Side-chain variants of an antibody Fv against Arabidopsis At4g17700

The surface that this Fv covers on At4g17700, an uncharacterized Arabidopsis thaliana protein, centres on an N-terminal helix and a nearby loop with its flanking strands. It mixes charged side chains with exposed tyrosines and small hydrophobic patches. All structures and binding outcomes described here are computed, and none has been measured.

Target sequence: MEEYEFLVRVREAGGFDIEHLMDTKPSSCVIGCREFDNNDDYNAHIVLFARMGIHKYNMIQGTNLQLSCVEKYNYRSPRVYSAFYITLIAKDPDACNSLVTFQTRVVEEGFNMTKLSCNIARPKPGPQENAALPRHSVDLEPVDVFYKGSLPEWPPEDAFNDNI

Starting design: VH: EVQLVESGGGVVQPGRSLRLSCSASGFRFSDWAMSWVRQAPGKGLEWVAYIQYEGSLKYYADSVKGRFTISRDNSKNTLFLQMDSLRPEDTGVYFCARERDYEWFDYWGQGTPVTVSS VL: DIQMTQSPSSLSASVGDRVTITCRASQGIYVYLTWYQQTPGKAPKLLIYDASNLETGVPSRFSGSGSGTDYTFTISSLQPEDIATYYCQQYYNNPYTFGQGTKLQIT

Folding the sequences together gives this model.
């Protein structure tokens, strides 16, 4: 399987749950899956990124979720950036300390962590819909934009008057 | 400052060849994948070719496959496009673009014009 | 190949107006979509990546949204320097493909 084709399959799976794809990964591919382990040299960075994702979600949604633990993370590290897909457990004090599986994507660019961005921060979607469900959730939009709701709907077809 | 400067464009007859060059500066060229993107006069943008940062992996648009060859010399910070068997529909401005490895193009050169006319 | 259809092909608006441009993909592209601005005679400039993320140095009046097949680019208060052609581009799958462009004119 070529590298770009493998990347498409990772993108279709949303990047967080890709363990089933790893047996087809090309040897040149810079994607890895890790269970969270206290002996991992990168553990402090992963915890920081997890807290960043929770904080961004709390600011947008007006919630007070707290990090309970990190479960796993996947990463893609081409030479000029690293993207981290982190699965964690959050606690919701406002819902009787209920636990929520939570997903966040954090991108690190440049040298010495000069730029960090979070472009996914959400409770893990449940099994809701079949193959018709968008493979990337509505939560992918809000990295630098506050949101609280559904995706924008496509304008009605009669809104277009140009000849194609 | 990131700079990409294209050269080698010109006016040629159909069936002839041109070689485009793109000189890169202000960043570590060997860490970045690169692409060529073209724009026909008064038209939109069309991706032409991709080359990975080490040069081993290359992709081409179907419209140029077998006629164009992308290459790079990382020791000279230079990207190349060899354009053979040129056709009138290859006419346009050719941009050198830096990309985030199968993603978007974050810096573009000013472009070099190519005209293929009989 | 994934076809990207922009609408409208051109529009005129006044300074201060809210401008909306749409981009529809022929299949789901999972927010792997970028918006570029191309002023006349110049190279395209990256504005928005991952459908909604502003590139460094891009004014906050620009925004993007959408998912699946349907994406929207908005200028909240149009400025004179925003005269340009705007392109969407998908990078979900090869080949990269661009919308046909939306030419924006003022007054």
């Amino acid at each position: 399987m070529e590298e770009y084709e493998f990347l498409v399959r990772v993108r279709e799976a949303g990047g967080f749950d890709i363990e089933h794809l790893m047996d087809t990964k090309p040897s040149s591919c810079v994607i890895g899956c890790r269970e969270f382990d206290n002996n991992d040299d990168y553990n402090a960075h992963i915890v920081l990124f997890a807290r960043m994702g929770i904080h961004k979600y709390n600011m947008i949604q007006g919630t007070n979720l707290q990090l309970s633990c990190v479960e796993k993370y996947n990463y893609r590290s081409p030479r000029v950036y690293s993207a981290f897909y982190i699965t964690l457990i959050a606690k919701d004090p406002d819902a009787c300390n209920s636990l929520v599986t939570f997903q966040t994507r954090v991108v690190e660019e440049g040298f010495n962590m000069t730029k960090l961005s979070c472009n996914i921060a959400r409770p893990k979607p449940g099994p809701q819909e079949n193959a018709a469900l968008p493979r990337h959730s509505v939560d992918l939009e809000p990295v630098d934009v506050f949101y609280k709701g559904s995706l924008p709907e496509w304008p009605p077809e009669d809104a277009f008057n140009d000849n194609i | 400052e990131v700079q990409l400067v294209e050269s080698g464009g010109g006016v040629v007859q159909p069936g002839r060849s041109l070689r485009l060059s793109c000189s890169a500066s202000g960043f570590r060229f060997s860490d970045w994948a690169m692409s060529w993107v073209r724009q026909a006069p008064g038209k939109g943008l069309e991706w032409v070719a991709y080359i990975q940062y080490e040069g081993s992996l290359k992709y081409y648009a179907d419209s140029v496959k077998g006629r164009f060859t992308i290459s790079r010399d990382n020791s000279k910070n230079t990207l190349f496009l060899q354009m053979d068997s040129l056709r009138p529909e290859d006419t346009g401005v050719y941009f050198c673009a830096r990309e985030r490895d199968y993603e978007w193009f974050d810096y573009w050169g000013q472009g070099t014009p190519v005209t293929v006319s009989s | 190949d994934i076809q990207m259809t922009q609408s409208p092909s051109s529009l005129s608006a006044s300074v201060g107006d809210r401008v909306t441009i749409t981009c529809r993909a022929s299949q789901g592209i999972y927010v792997y979509l970028t918006w570029y601005q191309q002023t006349p005679g110049k190279a395209p400039k990256l504005l928005i990546y991952d459908a909604s993320n502003l590139e460094t140095g891009v004014p906050s009046r620009f925004s993007g949204s959408g998912s699946g097949t349907d994406y929207t680019f908005t200028i909240s208060s149009l400025q004179p320097e925003d005269i340009a052609t705007y392109y969407c581009q998908q990078y979900y799958n090869n080949p990269y493909t661009f919308g046909q462009g939306t030419k924006l004119q003022i007054t």

Numbering runs sequentially along each chain and follows no antibody scheme. Binder residues are labelled VH or VL, and all other numbered residues belong to the target. Each round tests one swap against the working design, the best variant up to that point.

Round 1. VL Asn93Met replaces a CDR-L3 residue that rests against Val8 of the target helix. Predicted binding is weaker, and the asparagine stays. The variant cannot be placed on the target with confidence, so its contacts offer no explanation.

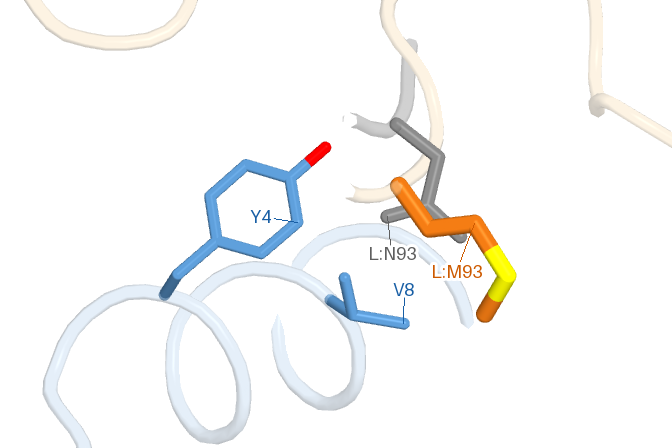
VL Asn93Met, with the old side chain in gray, the new one in orange, and target Tyr4 and Val8 in blue. In every panel, a dashed line is a polar contact in that particular model; some don't hold up in repeat predictions, and the text doesn't count them.

Round 2. VH Leu57Asn alters a CDR-H2 leucine lying against target Glu3. The modelled interface improves, and the swap enters the working design. The asparagine hydrogen-bonds to Glu3, and an amide probably suits that carboxylate better than a hydrocarbon does. The pose also shifts: VH Arg100 meets Val80 and VL Tyr96 meets Tyr4, while VH Asp31 loses its salt bridge to Arg79.

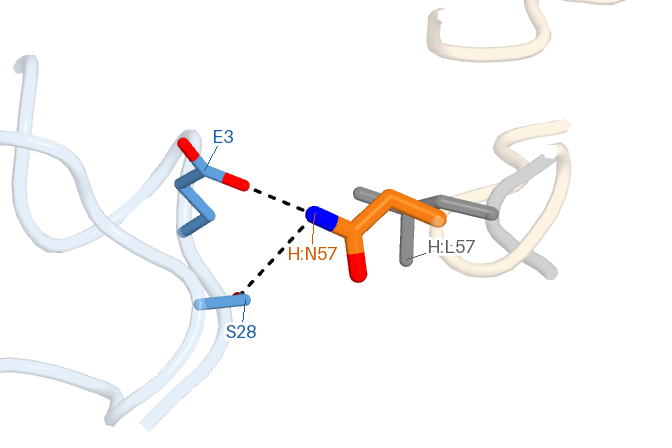
VH Leu57Asn with target Glu3 and Ser28.

Round 3. VL Ser52Ile changes a CDR-L2 serine that only grazes target Leu140 and Ile164. The swap is expected to reduce affinity and is dropped. The isoleucine contacts Asn119 and Leu140, but the Fv moves. Although some contacts form elsewhere, the hydrogen bonds from VH Tyr102 to Glu3 and from the VL Tyr91 backbone to Tyr4 disappear. Bulk at the rim may disturb the fit on the helix.

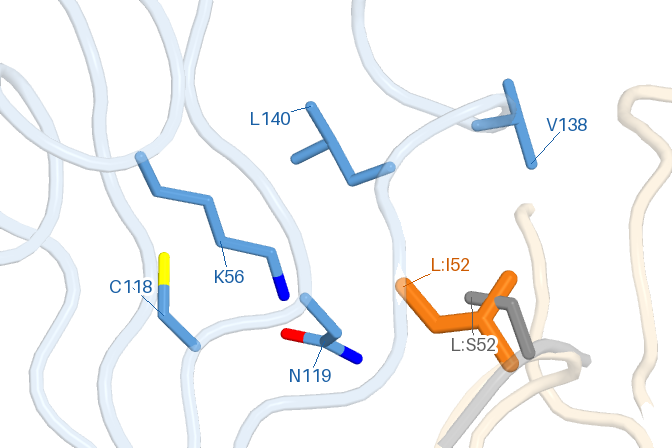
VL Ser52Ile near target Asn119 and Leu140, with the old binder laid onto the new pose.

Round 4. VH Tyr59Thr replaces a CDR-H2 tyrosine that lies against target Tyr4 and hydrogen-bonds to its backbone. Predicted binding is much weaker, so the tyrosine is retained. No reliable pose emerges, but threonine is plausibly too short to reach the helix and has no ring to pack there.

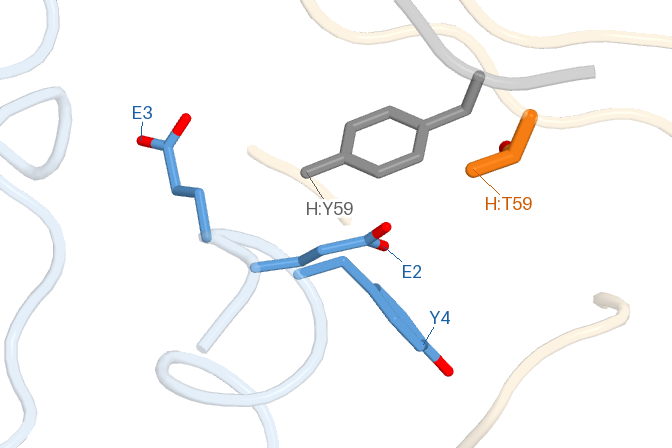
VH Tyr59Thr with target Glu2, Glu3 and Tyr4.

Round 5. VH Glu103Trp exchanges a CDR-H3 glutamate that both touches and hydrogen-bonds to target Tyr81. The modelled interface deteriorates sharply, and the glutamate stays. The variant's placement is uncertain. A large indole cannot accept hydrogen bonds as a carboxylate does, and it may also crowd the site.

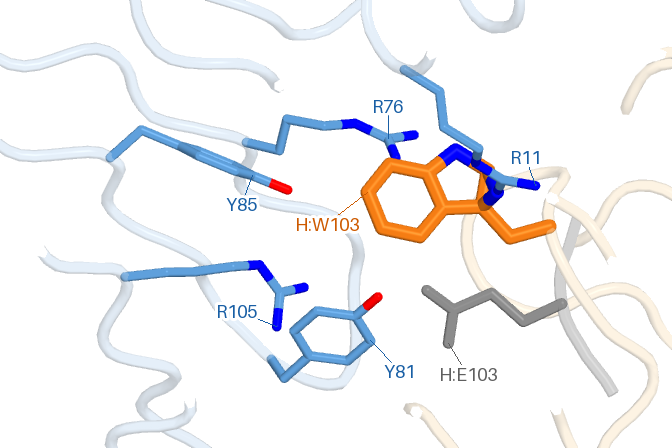
VH Glu103Trp with target Arg11, Arg76, Tyr81, Tyr85 and Arg105.

Round 6. VH Arg100Lys alters a CDR-H3 arginine that lies across target Val80 and Tyr81 and forms a salt bridge with Glu109. Predicted binding is greatly reduced, and the swap is discarded. There is no dependable pose to inspect. Because lysine keeps the charge, the result suggests that the flat guanidinium group matters for packing or hydrogen bonding.

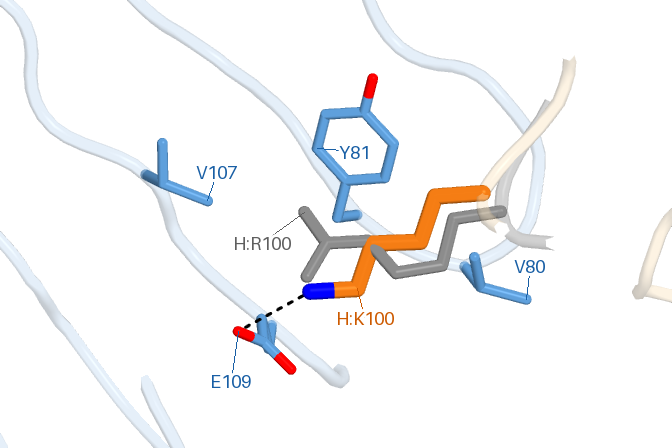
VH Arg100Lys with target Val80, Tyr81, Val107 and Glu109.

Round 7. VH Gln52Asn shortens a CDR-H2 side chain that hydrogen-bonds to target Glu3. Predicted binding is weaker, and the working design stands. The asparagine holds no consistent contact, presumably because its amide falls short of Glu3. The pose shifts as well, and Arg79 gains a salt bridge to VH Asp31 but loses its bonds to VH Ser30 and VH Glu54.

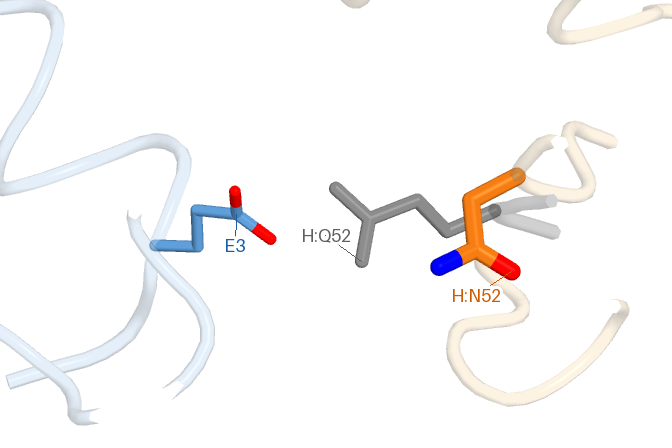
VH Gln52Asn with target Glu3.

Round 8. VH Gln52Lys replaces the same glutamine, the hydrogen-bond partner of target Glu3. The swap is expected to enhance affinity slightly and is carried forward. Lysine forms a salt bridge with Glu3. Taken with the asparagine result, this suggests that the position needs reach and gains a little more from positive charge.

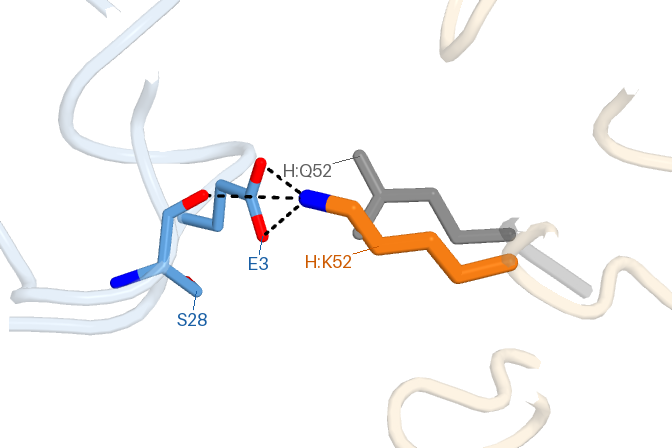
VH Gln52Lys with target Glu3 and Ser28.

Round 9. VH Glu103Ile changes the CDR-H3 glutamate, which now forms a salt bridge with target Arg76 in addition to its contacts with Tyr81. Predicted binding is far weaker, and the glutamate is kept. The variant has no well-defined pose. Isoleucine and tryptophan differ widely in size yet fare alike, which points to loss of the carboxylate as the likely shared cause.

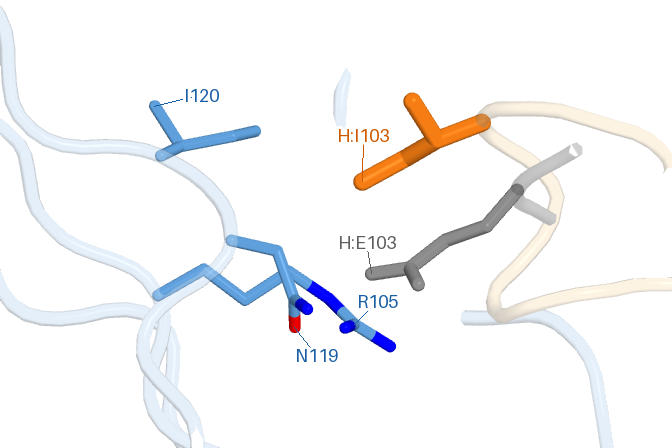
VH Glu103Ile with target Arg105, Asn119 and Ile120, the old binder being laid onto the new pose.

Round 10. VL Asn94Leu exchanges a CDR-L3 asparagine that sits against target Tyr4. The modelled interface improves, and leucine joins the working design. It contacts the same tyrosine, whose ring probably favors a nonpolar neighbour. The gain comes despite the loss of three polar links: VH Asn57 to Glu3, VH Glu103 to Arg76, and the VL Tyr91 backbone to Tyr4.

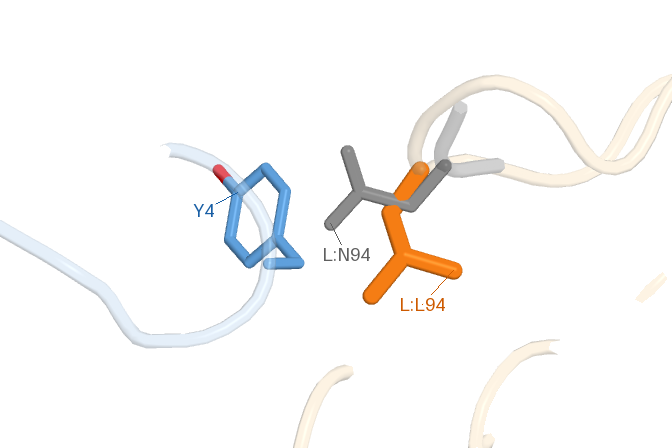
VL Asn94Leu with target Tyr4.

Round 11. VL Val31Leu lengthens a CDR-L1 side chain in contact with Pro134, in a target loop. Predicted binding is essentially unchanged, and the swap is not adopted. The leucine reaches Glu141 and Pro142 instead, while VL Tyr30 trades Ala132 for His136 and Leu140. One set of contacts seems to replace another of similar value.

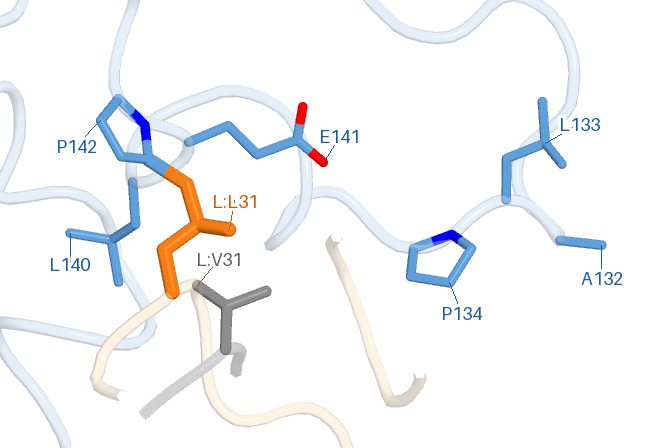
VL Val31Leu near target Ala132, Pro134, Leu140, Glu141 and Pro142.

Round 12. VL Val31Asp puts an acid in place of the same valine beside target Pro134. Predicted binding is slightly improved, and the aspartate is kept. It only brushes Pro134, Arg135 and His136, so direct contacts do not explain the gain. Attraction to the positive charge of Arg135 is one possibility.

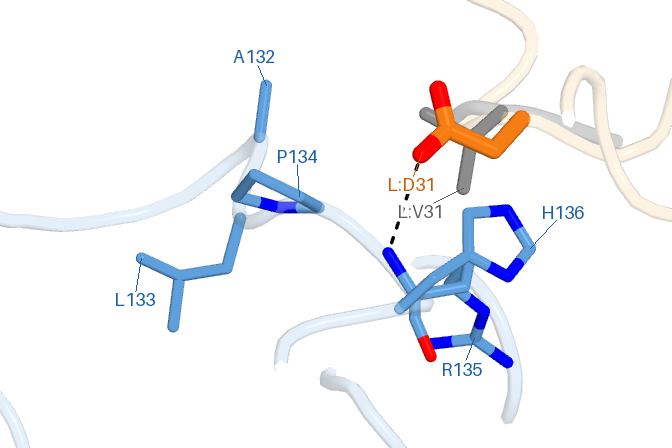
VL Val31Asp near target Pro134, Arg135 and His136.

Round 13. VH Tyr59Arg replaces the CDR-H2 tyrosine, which at this stage lies against target Glu2 and Tyr4 and hydrogen-bonds to Glu2 and the Glu3 backbone. The swap is expected to reduce affinity and is set aside. Arginine forms a salt bridge with Glu2 but does not reproduce the packing. Despite some gains elsewhere, Glu3 also loses its packing with VH Lys52 and its hydrogen bond to VH Tyr102. As with threonine, the missing aromatic ring is the likely cost.

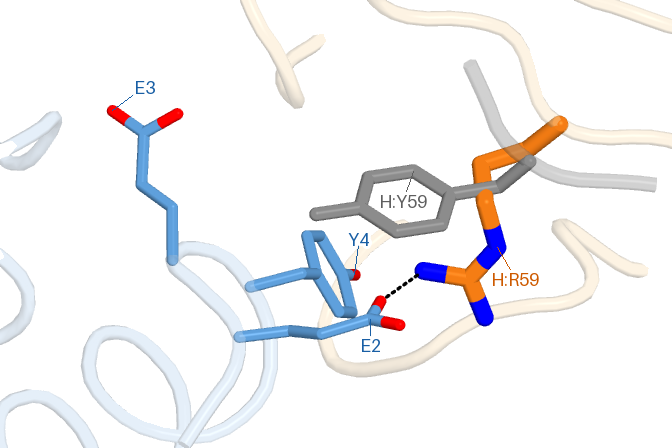
VH Tyr59Arg with target Glu2, Glu3 and Tyr4.

Round 14. VH Arg100Asp reverses the charge of the CDR-H3 residue that rests on target Tyr81 and pairs with Glu109. Predicted binding is much weaker, and the arginine remains. The aspartate touches Pro78 through Tyr81 and hydrogen-bonds to the backbone of Arg79, Val80 and Tyr81, but the Glu109 salt bridge is gone. The added contacts apparently cannot replace the guanidinium group, in keeping with the lysine result.

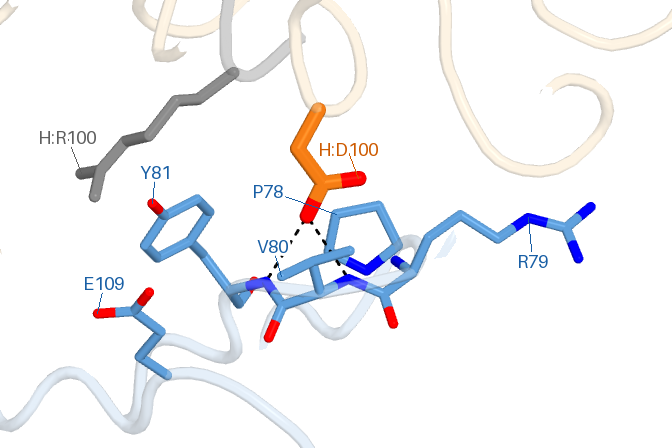
VH Arg100Asp with target Pro78, Arg79, Val80, Tyr81 and Glu109.

The best design overall carries VH Gln52Lys, VH Leu57Asn, VL Val31Asp and VL Asn94Leu. Its predicted binding is far stronger than that of the starting design, and its interface is modelled with moderate confidence.

Final design: VH: EVQLVESGGGVVQPGRSLRLSCSASGFRFSDWAMSWVRQAPGKGLEWVAYIKYEGSNKYYADSVKGRFTISRDNSKNTLFLQMDSLRPEDTGVYFCARERDYEWFDYWGQGTPVTVSS VL: DIQMTQSPSSLSASVGDRVTITCRASQGIYDYLTWYQQTPGKAPKLLIYDASNLETGVPSRFSGSGSGTDYTFTISSLQPEDIATYYCQQYYNLPYTFGQGTKLQIT

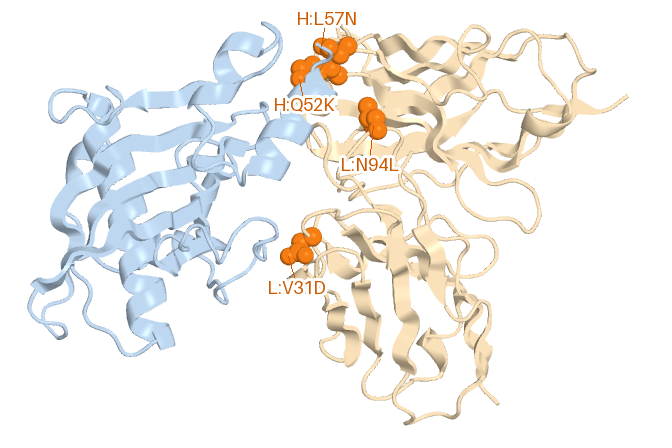
The final complex, with the target in pale blue, the binder in pale orange, and side chains that differ from the start as orange spheres.

Against this target, the predictions most firmly favor arginine at VH 100 for Tyr81 and Glu109, glutamate at VH 103 for Tyr81, and tyrosine at VH 59 for the start of the helix. Near Glu3 they prefer a long, positive side chain at VH 52 and a small polar one at VH 57. They also favor nonpolar leucine at VL 94 against Tyr4, asparagine over methionine at VL 93, and, by a slight margin, aspartate at VL 31. VH Asp101 pairs with Arg76, and VH Tyr102 and VL Tyr92 cover the helix, although no swap tests these positions.

The predictions disfavor hydrophobic replacements at VH 103, loss of the ring at VH 59, a shorter side chain at VH 52, nonpolar bulk at VL 52, and even a charge-preserving swap at VH 100. Additional contacts alone do not ensure stronger predicted binding, especially when they displace existing interactions with the helix or Glu109.